# Side-chain replacements in a minibinder against a cupin domain

The target was a cupin domain-containing protein from Actinomycetes.

Target sequence: MLADVEPPFIPEGASGMTVFVEWEPGHTGSPPHRHSGPCFGYVLEGAVRWELEGEPERVIKAGETFWEPGGEVIHYQNGNASSDVPAKYIVFMMCAPGQPMLTLVEEQELTERAHLRASRPTD

Starting binder sequence: LRKIRAVIDYGKGRIYFQDPDLLEGSSLSEQFERFFKEGLRLYRRVEEIKKNGDEEKFVYVSPDDDDDLLFFFFV

In silico complex, binder last:
């Protein structure tokens, strides 16, 4: 089922970038990062761990969609939820002019913002 | 024609992409439909290239220490 969402903003003059990601089993994904604009995706195979700042971690399975608003929201986890099969998904990114696909978040900022995470790694 | 860029991540992840293009269409619905078709086409093309052993068709982008290139094409 496709989510019925409206992003809070779309960067003026944005470009679209089409991305296909594959993680081998057990891969932990990208480091914590931000995007300059909204991203929308669809999982083709396997399952993806998914955590945005302020929301509990969840698993997105093949056939499901996802999205993130971009801007100041930190994307903490996008790795493979399985130790047995690859995860494969496509992403449509609305990128602000001249901005990279993503920007890594420095450890100091992660520490300062840790209280905003809804999930706890100690569980 | 169009080059498919690939970045080999630590731990055997890969991210495939094509250069950004200006958004076409007048609505989010039109953009999402185009995205889905383009995303499936990219997925199928990458899988075909790998199956045929034609990986030299990818333009590999190395994550290096240059800040301008580090994660410039990562998700």
């Amino acid at each position: 089922m496709l989510a019925d969402v409206e992003p809070p903003f779309i960067p003026e003059g944005a470009s679209g970038m089409t991305v296909f990601v594959e993680w081998e089993p057990g891969h932990t994904g990208s480091p914590p990062h931000r995007h300059s604009g909204p991203c929308f995706g669809y999982v083709l195979e396997g399952a993806v761990r998914w955590e945005l700042e302020g929301e509990p971690e969840r698993v997105i399975k093949a056939g499901e969609t996802f999205w993130e608003p971009g801007g100041e929201v930190i994307h903490y986890q996008n790795g493979n939820a399985s130790s047995d099969v690859p995860a494969k998904y496509i992403v449509f990114m609305m990128c602000a002019p001249g901005q990279p696909m993503l920007t890594l978040v420095e450890e100091q900022e992660l520490t300062e913002r840790a209280h905003l995470r809804a999930s706890r790694p100690t569980d | 024609l169009r080059k498919i860029r690939a970045v080999i991540d630590y731990g055997k992840g890969r991210i495939y992409f094509q250069d950004p293009d200006l958004l076409e269409g007048s609505s989010l619905s039109e953009q999402f439909e185009r995205f889905f078709k383009e995303g499936l086409r990219l997925y199928r093309r990458v899988e075909e290239i790998k199956k045929n052993g034609d990986e030299e068709k990818f333009v590999y982008v190395s994550p290096d220490d240059d800040d301008d290139l580090l994660f410039f094409f990562f998700v």

Every structure and every verdict on binding here came from calculation, not from experiment.

## 1. Binder Gly11, Arg14 and Gly39

Replacing Gly11 to Lys, Arg14 to Lys and Gly39 to Leu was predicted to diminish binding greatly. No reliable pose emerged. Arg14 had paired with target Glu22 through its backbone, which lysine could also do. Helical Gly39 had lain near target Thr18 and Ile90, where leucine may have lacked room.

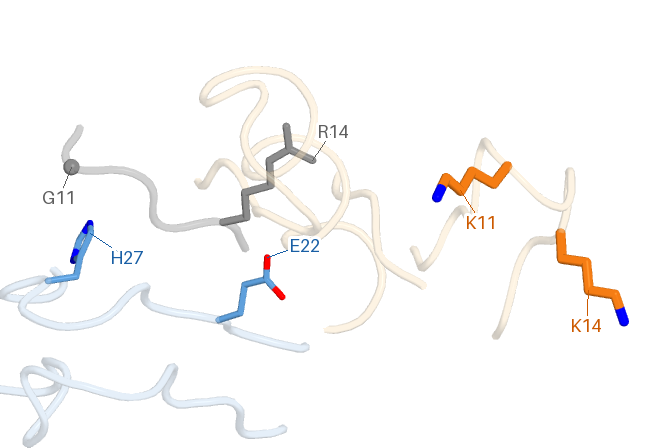
Arg14 to Lys and Gly11 to Lys, laid onto the earlier pose near target Glu22 and His27, with old side chains gray, new ones orange and target residues blue. Here and below, any dashes link polar atoms that lie close in one sampled model; the text goes by what most predictions agree on, which may be fewer bonds.

## 2. Binder Glu47, Lys50 and Phe71

With Glu47 to Gln, Lys50 to Arg and Phe71 to Tyr, predicted affinity fell steeply. The complex could not be modelled with confidence. On the binder's helix, Glu47 and Lys50 had formed salt bridges with target Lys88 and Glu22, respectively. Arginine keeps its charge, whereas glutamine is neutral, making the Glu47 replacement a plausible cause.

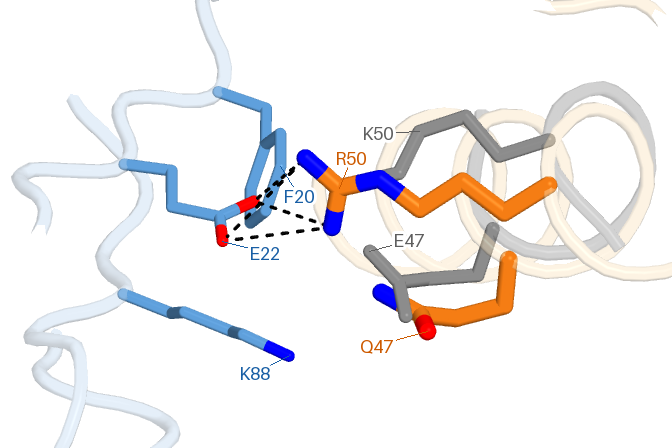
Glu47 to Gln and Lys50 to Arg, with target Phe20, Glu22 and Lys88.

## 3. Binder Lys12, Leu22 and Glu38

The calculation strongly disfavored Lys12 to His, Leu22 to Arg and Glu38 to Thr. His12 added hydrogen bonds to target Glu24, and Arg22 only grazed the target. The shorter Thr38 touched target Thr18 but lost the hydrogen bond glutamate had made. These contacts hardly explained so large a decline.

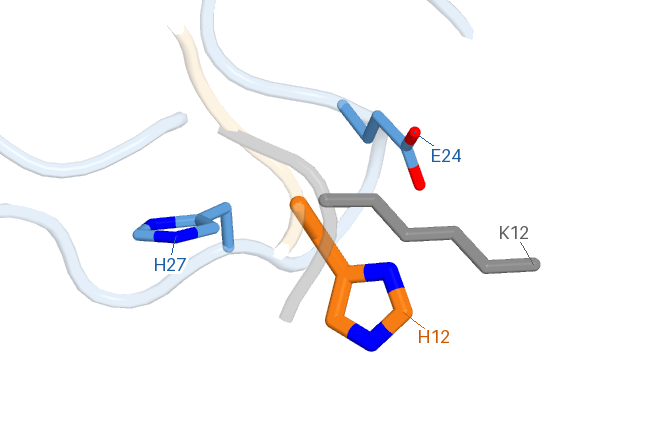
Lys12 to His, with target Glu24 and His27.

## 4. Binder Leu23 and Phe72

Leu23 to Asn and Phe72 to Leu had a strongly negative predicted effect. The binder's placement became uncertain. From their loops, Leu23 had rested against target Ala14, Ser15 and Phe92, and Phe72 against target Pro100. Polar asparagine may have been a poor partner for that largely nonpolar patch.

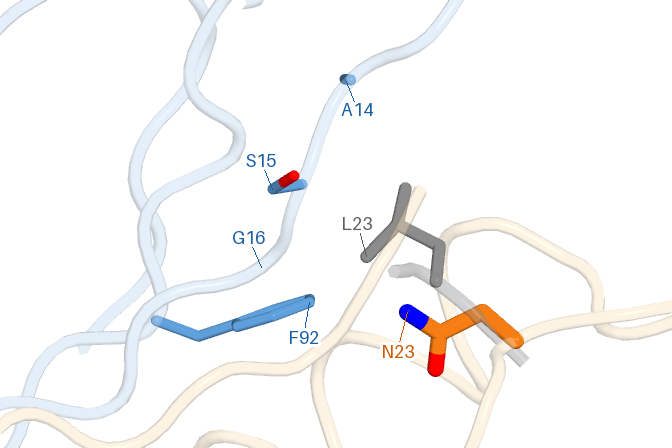
Leu23 to Asn, laid onto the earlier pose beside target Ala14, Ser15 and Phe92.

## 5. Binder Gly13, Phe32 and Glu47

Predicted affinity was far lower after Gly13 to Ala, Phe32 to Tyr and Glu47 to Gly. There was no dependable pose. Helical Phe32 had met target Phe40 and Phe92, where an added hydroxyl might not fit. Glycine at 47 also removed the salt-bridging charge and could have loosened the helix.

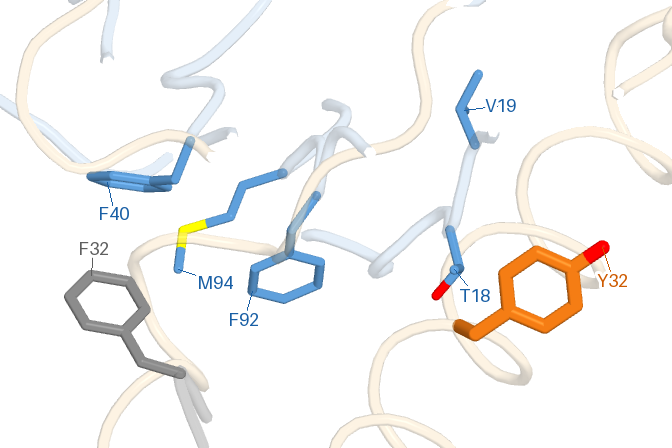
Phe32 to Tyr, laid onto the earlier pose near target Phe40, Phe92 and Met94.

## 6. Binder Phe35, Lys50 and Phe71

Phe35 to Leu, Lys50 to Glu and Phe71 to Gly were together predicted to diminish binding sharply. Leu35 still reached target Phe92, but Glu50 put a negative charge beside target Glu22, probably turning attraction into repulsion. Binder Phe17 also lost contact with target Met101.

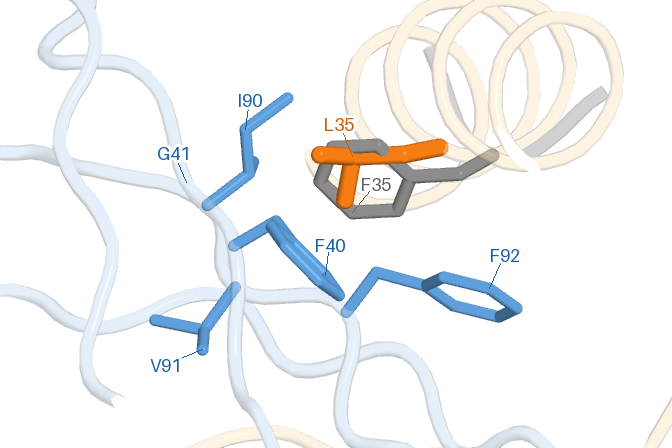
Phe35 to Leu, with target Phe40, Ile90 and Phe92.

## 7. Binder Leu23 and Phe71

The variant with Leu23 to Gln and Phe71 to Tyr was heavily disfavored by the calculation. It yielded no trustworthy pose. Phe71 had made no steady contact, so another polar amide in place of Leu23, beside target Phe92, seemed the likelier problem. However, Tyr71 had also appeared in variant 2.

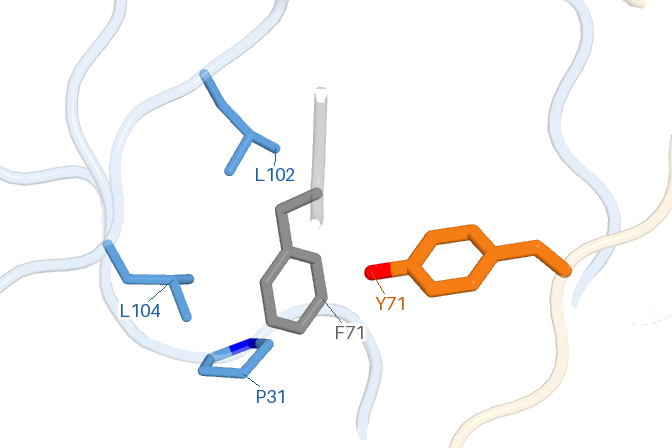
Phe71 to Tyr, laid onto the earlier pose near target Pro31, Leu102 and Leu104.

## 8. Binder Asp9 and Phe72

Asp9 to Glu and Phe72 to Leu left predicted affinity essentially unchanged, and neither was kept. Glu9 brushed target Trp23 and His27, while Leu72 traded packing against target Pro100 for a light touch on target Leu102. This tolerance pointed to Asn23 as the main liability in variant 4.

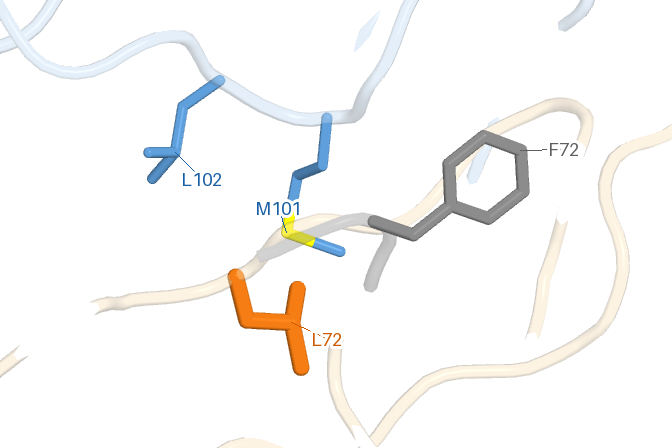
Phe72 to Leu near target Met101 and Leu102, with the old binder laid onto the new pose.

## 9. Binder Gly11, Leu23 and Phe71

Predicted affinity fell with Gly11 to Pro, Leu23 to Trp and Phe71 to Leu. Trp23 made a backbone hydrogen bond to target Ala14 but lacked leucine's packing, suggesting that hydrophobic bulk alone was insufficient. Binder Ile15 and Leu28 lost contact with target Trp23 and Ile10, respectively, although new contacts formed elsewhere.

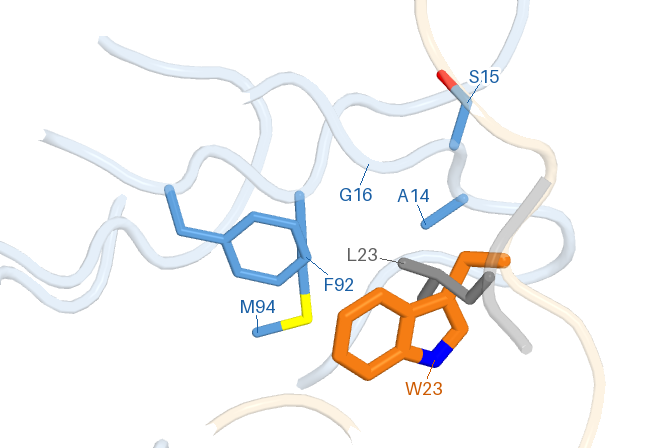
Leu23 to Trp, with target Ala14, Ser15, Phe92 and Met94.

## 10. Binder Tyr16 and Leu23

For Tyr16 to Ile with Leu23 to Asn, the predicted effect was markedly negative. The pose was unresolved. Tyr16, on the binder's second strand, had paired backbones with target Phe20 and lain against target Phe20 and Glu22. Losing its ring may have mattered, but Asn23 was already suspect.

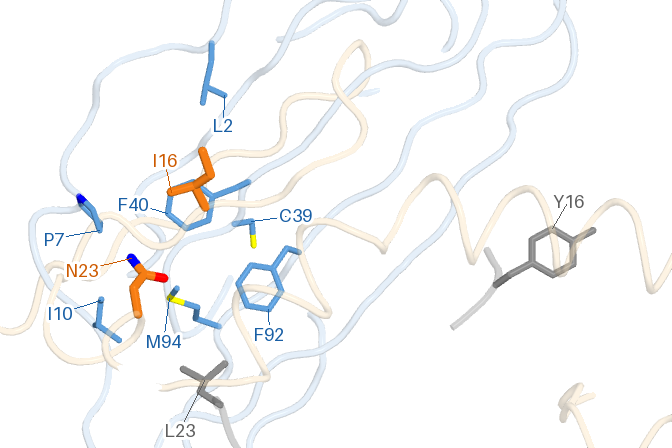
Leu23 to Asn and Tyr16 to Ile, laid onto the earlier pose, with target residues including Phe40, Phe92 and Met94.

## 11. Binder Gln31, Glu38 and Glu47

Gln31 to Leu, Glu38 to Asp and Glu47 to Trp gave a much lower predicted affinity. No convincing complex emerged from these helix replacements. Aspartate may have been too short to hydrogen-bond with target Thr18, and tryptophan offered no charge to target Lys88.

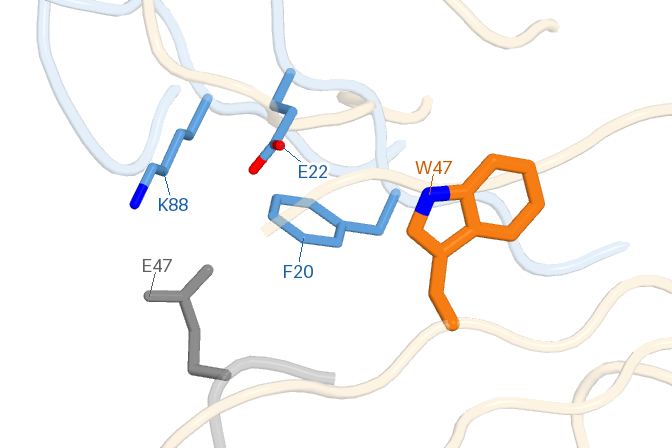
Glu47 to Trp, laid onto the earlier pose near target Phe20, Glu22 and Lys88.

## 12. Binder Phe17 and Phe32

Phe17 to Tyr and Phe32 to Ile were predicted to boost binding, and this variant displaced the starting binder as the best design so far. On the strand, Tyr17 kept target Val19 and Met101 and added target Met17. On the helix, Ile32 kept target Phe40 and Phe92 and added target Leu2. Binder Leu28 also reached target Phe40. Broader nonpolar packing probably helped, though neither replacement could be credited alone.

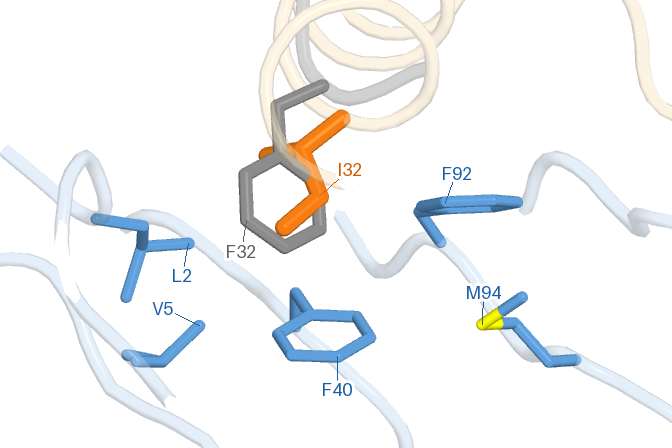
Phe32 to Ile, with target Leu2, Phe40 and Phe92.

## 13. Binder Pro20 and Leu40

Against the new best design, Pro20 to Val and Leu40 to Phe were strongly disfavored by the calculation. The binder found no reliable position. Pro20 had touched target Met17, and Leu40 target Ile90. Valine may have relaxed the loop, or phenylalanine crowded the helix face.

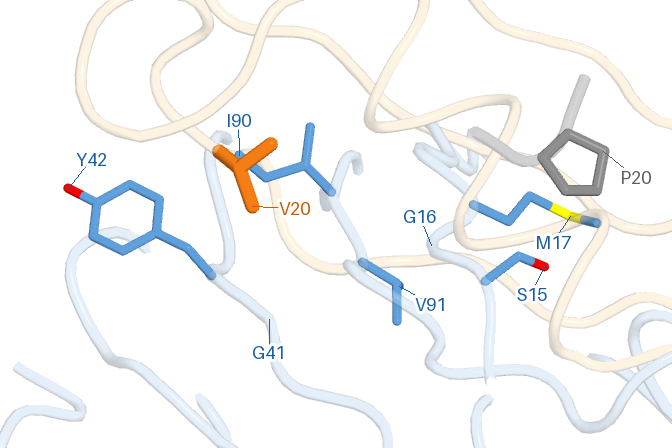
Pro20 to Val, laid onto the earlier pose near target Ser15, Gly16 and Met17.

## 14. Binder Tyr16 and Glu47

Predicted affinity dropped steeply with Tyr16 to Phe and Glu47 to Phe. The pose was again uncertain. Position 16 retained a ring suited to target Phe20, so suspicion fell more on losing the salt bridge to target Lys88.

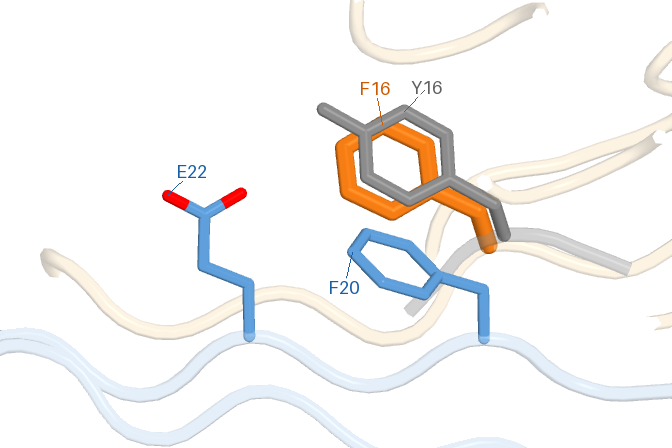
Tyr16 to Phe, with target Phe20 and Glu22.

## 15. Binder Leu23 and Glu47

Leu23 to Arg and Glu47 to Tyr were predicted to diminish binding severely. Neither new residue held a steady contact, so both the packing against target Phe92 and the bridge to target Lys88 disappeared. Binder Ile15, Gln31 and Ile32 lost contacts too, suggesting wider loosening.

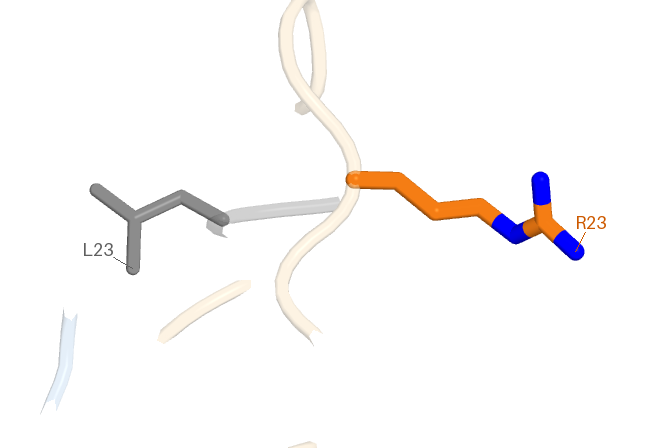
Leu23 to Arg, with the old binder laid onto the new pose and no target residue near enough to draw.

## 16. Binder Ile15 and Leu42

The predicted effect of Ile15 to Gly and Leu42 to Ile was negative. Glycine could not reproduce the packing against target Val21, Trp23 and Met101. Leu42 had covered target Thr18, Val19 and Phe20, which the β-branched isoleucine scarcely reached. Binder Gln18 also lost its backbone bond to target Thr18, suggesting frayed strand pairing.

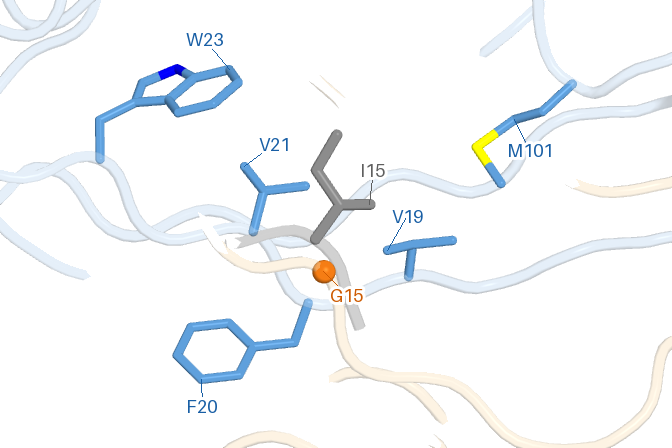
Ile15 to Gly, with target Val21, Trp23 and Met101.

## 17. Binder Phe35 and Leu42

Predicted affinity was far lower with Phe35 to Tyr and Leu42 to Thr. Tyr35 stayed against target Gly16 and Phe92 and gained a hydrogen bond involving target Thr18, but Thr42 only skimmed target Phe20. The pose shifted, and binder Ile15 and Tyr17 left target Met101. As in variant 16, β-branching at 42 seemed a poor fit.

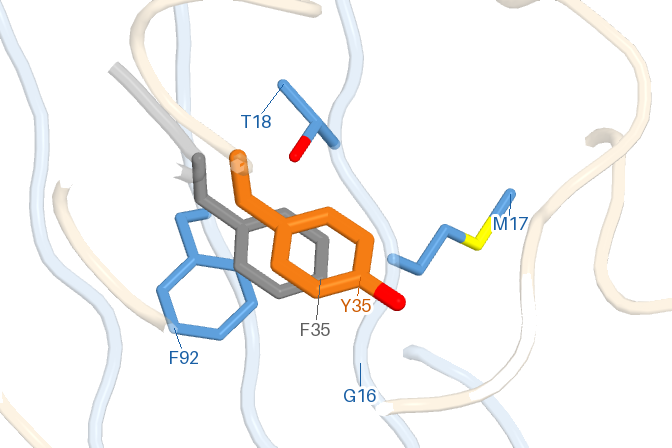
Phe35 to Tyr, with target Gly16, Thr18 and Phe92.

## 18. Binder Tyr10, Lys12 and Ile32

With Tyr10 to His, Lys12 to Asn and Ile32 to Asn, predicted affinity rose, and the variant became the best design so far. His10 gave up tyrosine's contacts with target His27, Ser30 and Pro31, and Asn12 touched target Glu24 without the former backbone bond. Asn32, although polar, kept target Leu2, Phe40 and Phe92. Binder Leu23 and Phe36 gained target Gly16 and Met1, respectively, but the contacts did not clearly explain the improvement.

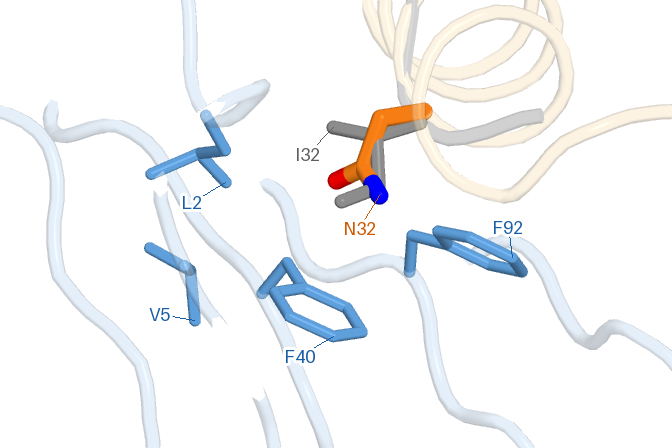
Ile32 to Asn, with target Leu2, Phe40 and Phe92.

## The final design and the target's preferences

Variant 18 was the best overall, carrying His10, Asn12, Tyr17 and Asn32. Its modelled interface was confident, and its predicted affinity was far higher than at the start.

Final binder sequence: LRKIRAVIDHGNGRIYYQDPDLLEGSSLSEQNERFFKEGLRLYRRVEEIKKNGDEEKFVYVSPDDDDDLLFFFFV

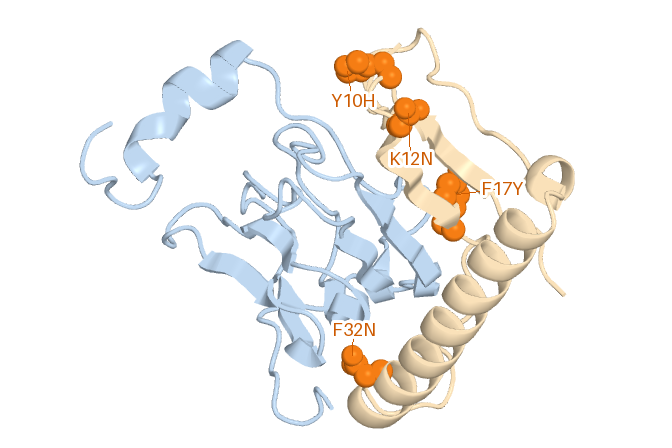
The final complex, with the target pale blue, the binder pale orange and side chains differing from the start as orange spheres.

The predictions favored a binder whose Arg14, Tyr16, Gln18 and Asp21 paired backbones with target Glu22, Phe20, Thr18 and Gly16. Nonpolar packing flanked this pairing: binder Ile15 and Tyr17 met target Met101, binder Leu23 and Phe35 met target Phe92, and binder Leu42, Tyr43 and Val46 met target Phe20. Charge complementarity called for an acid at binder position 47, facing target Lys88, and a base at 50, facing target Glu22. Binder position 32 accommodated isoleucine or asparagine.

The calculation disfavored variants with polar or bulky substitutes for Leu23, uncharged residues at 47, an acid at 50, glycine at 15, shorter side chains at 38 or β-branching at 42. Because every variant combined replacements, these preferences remained inferences.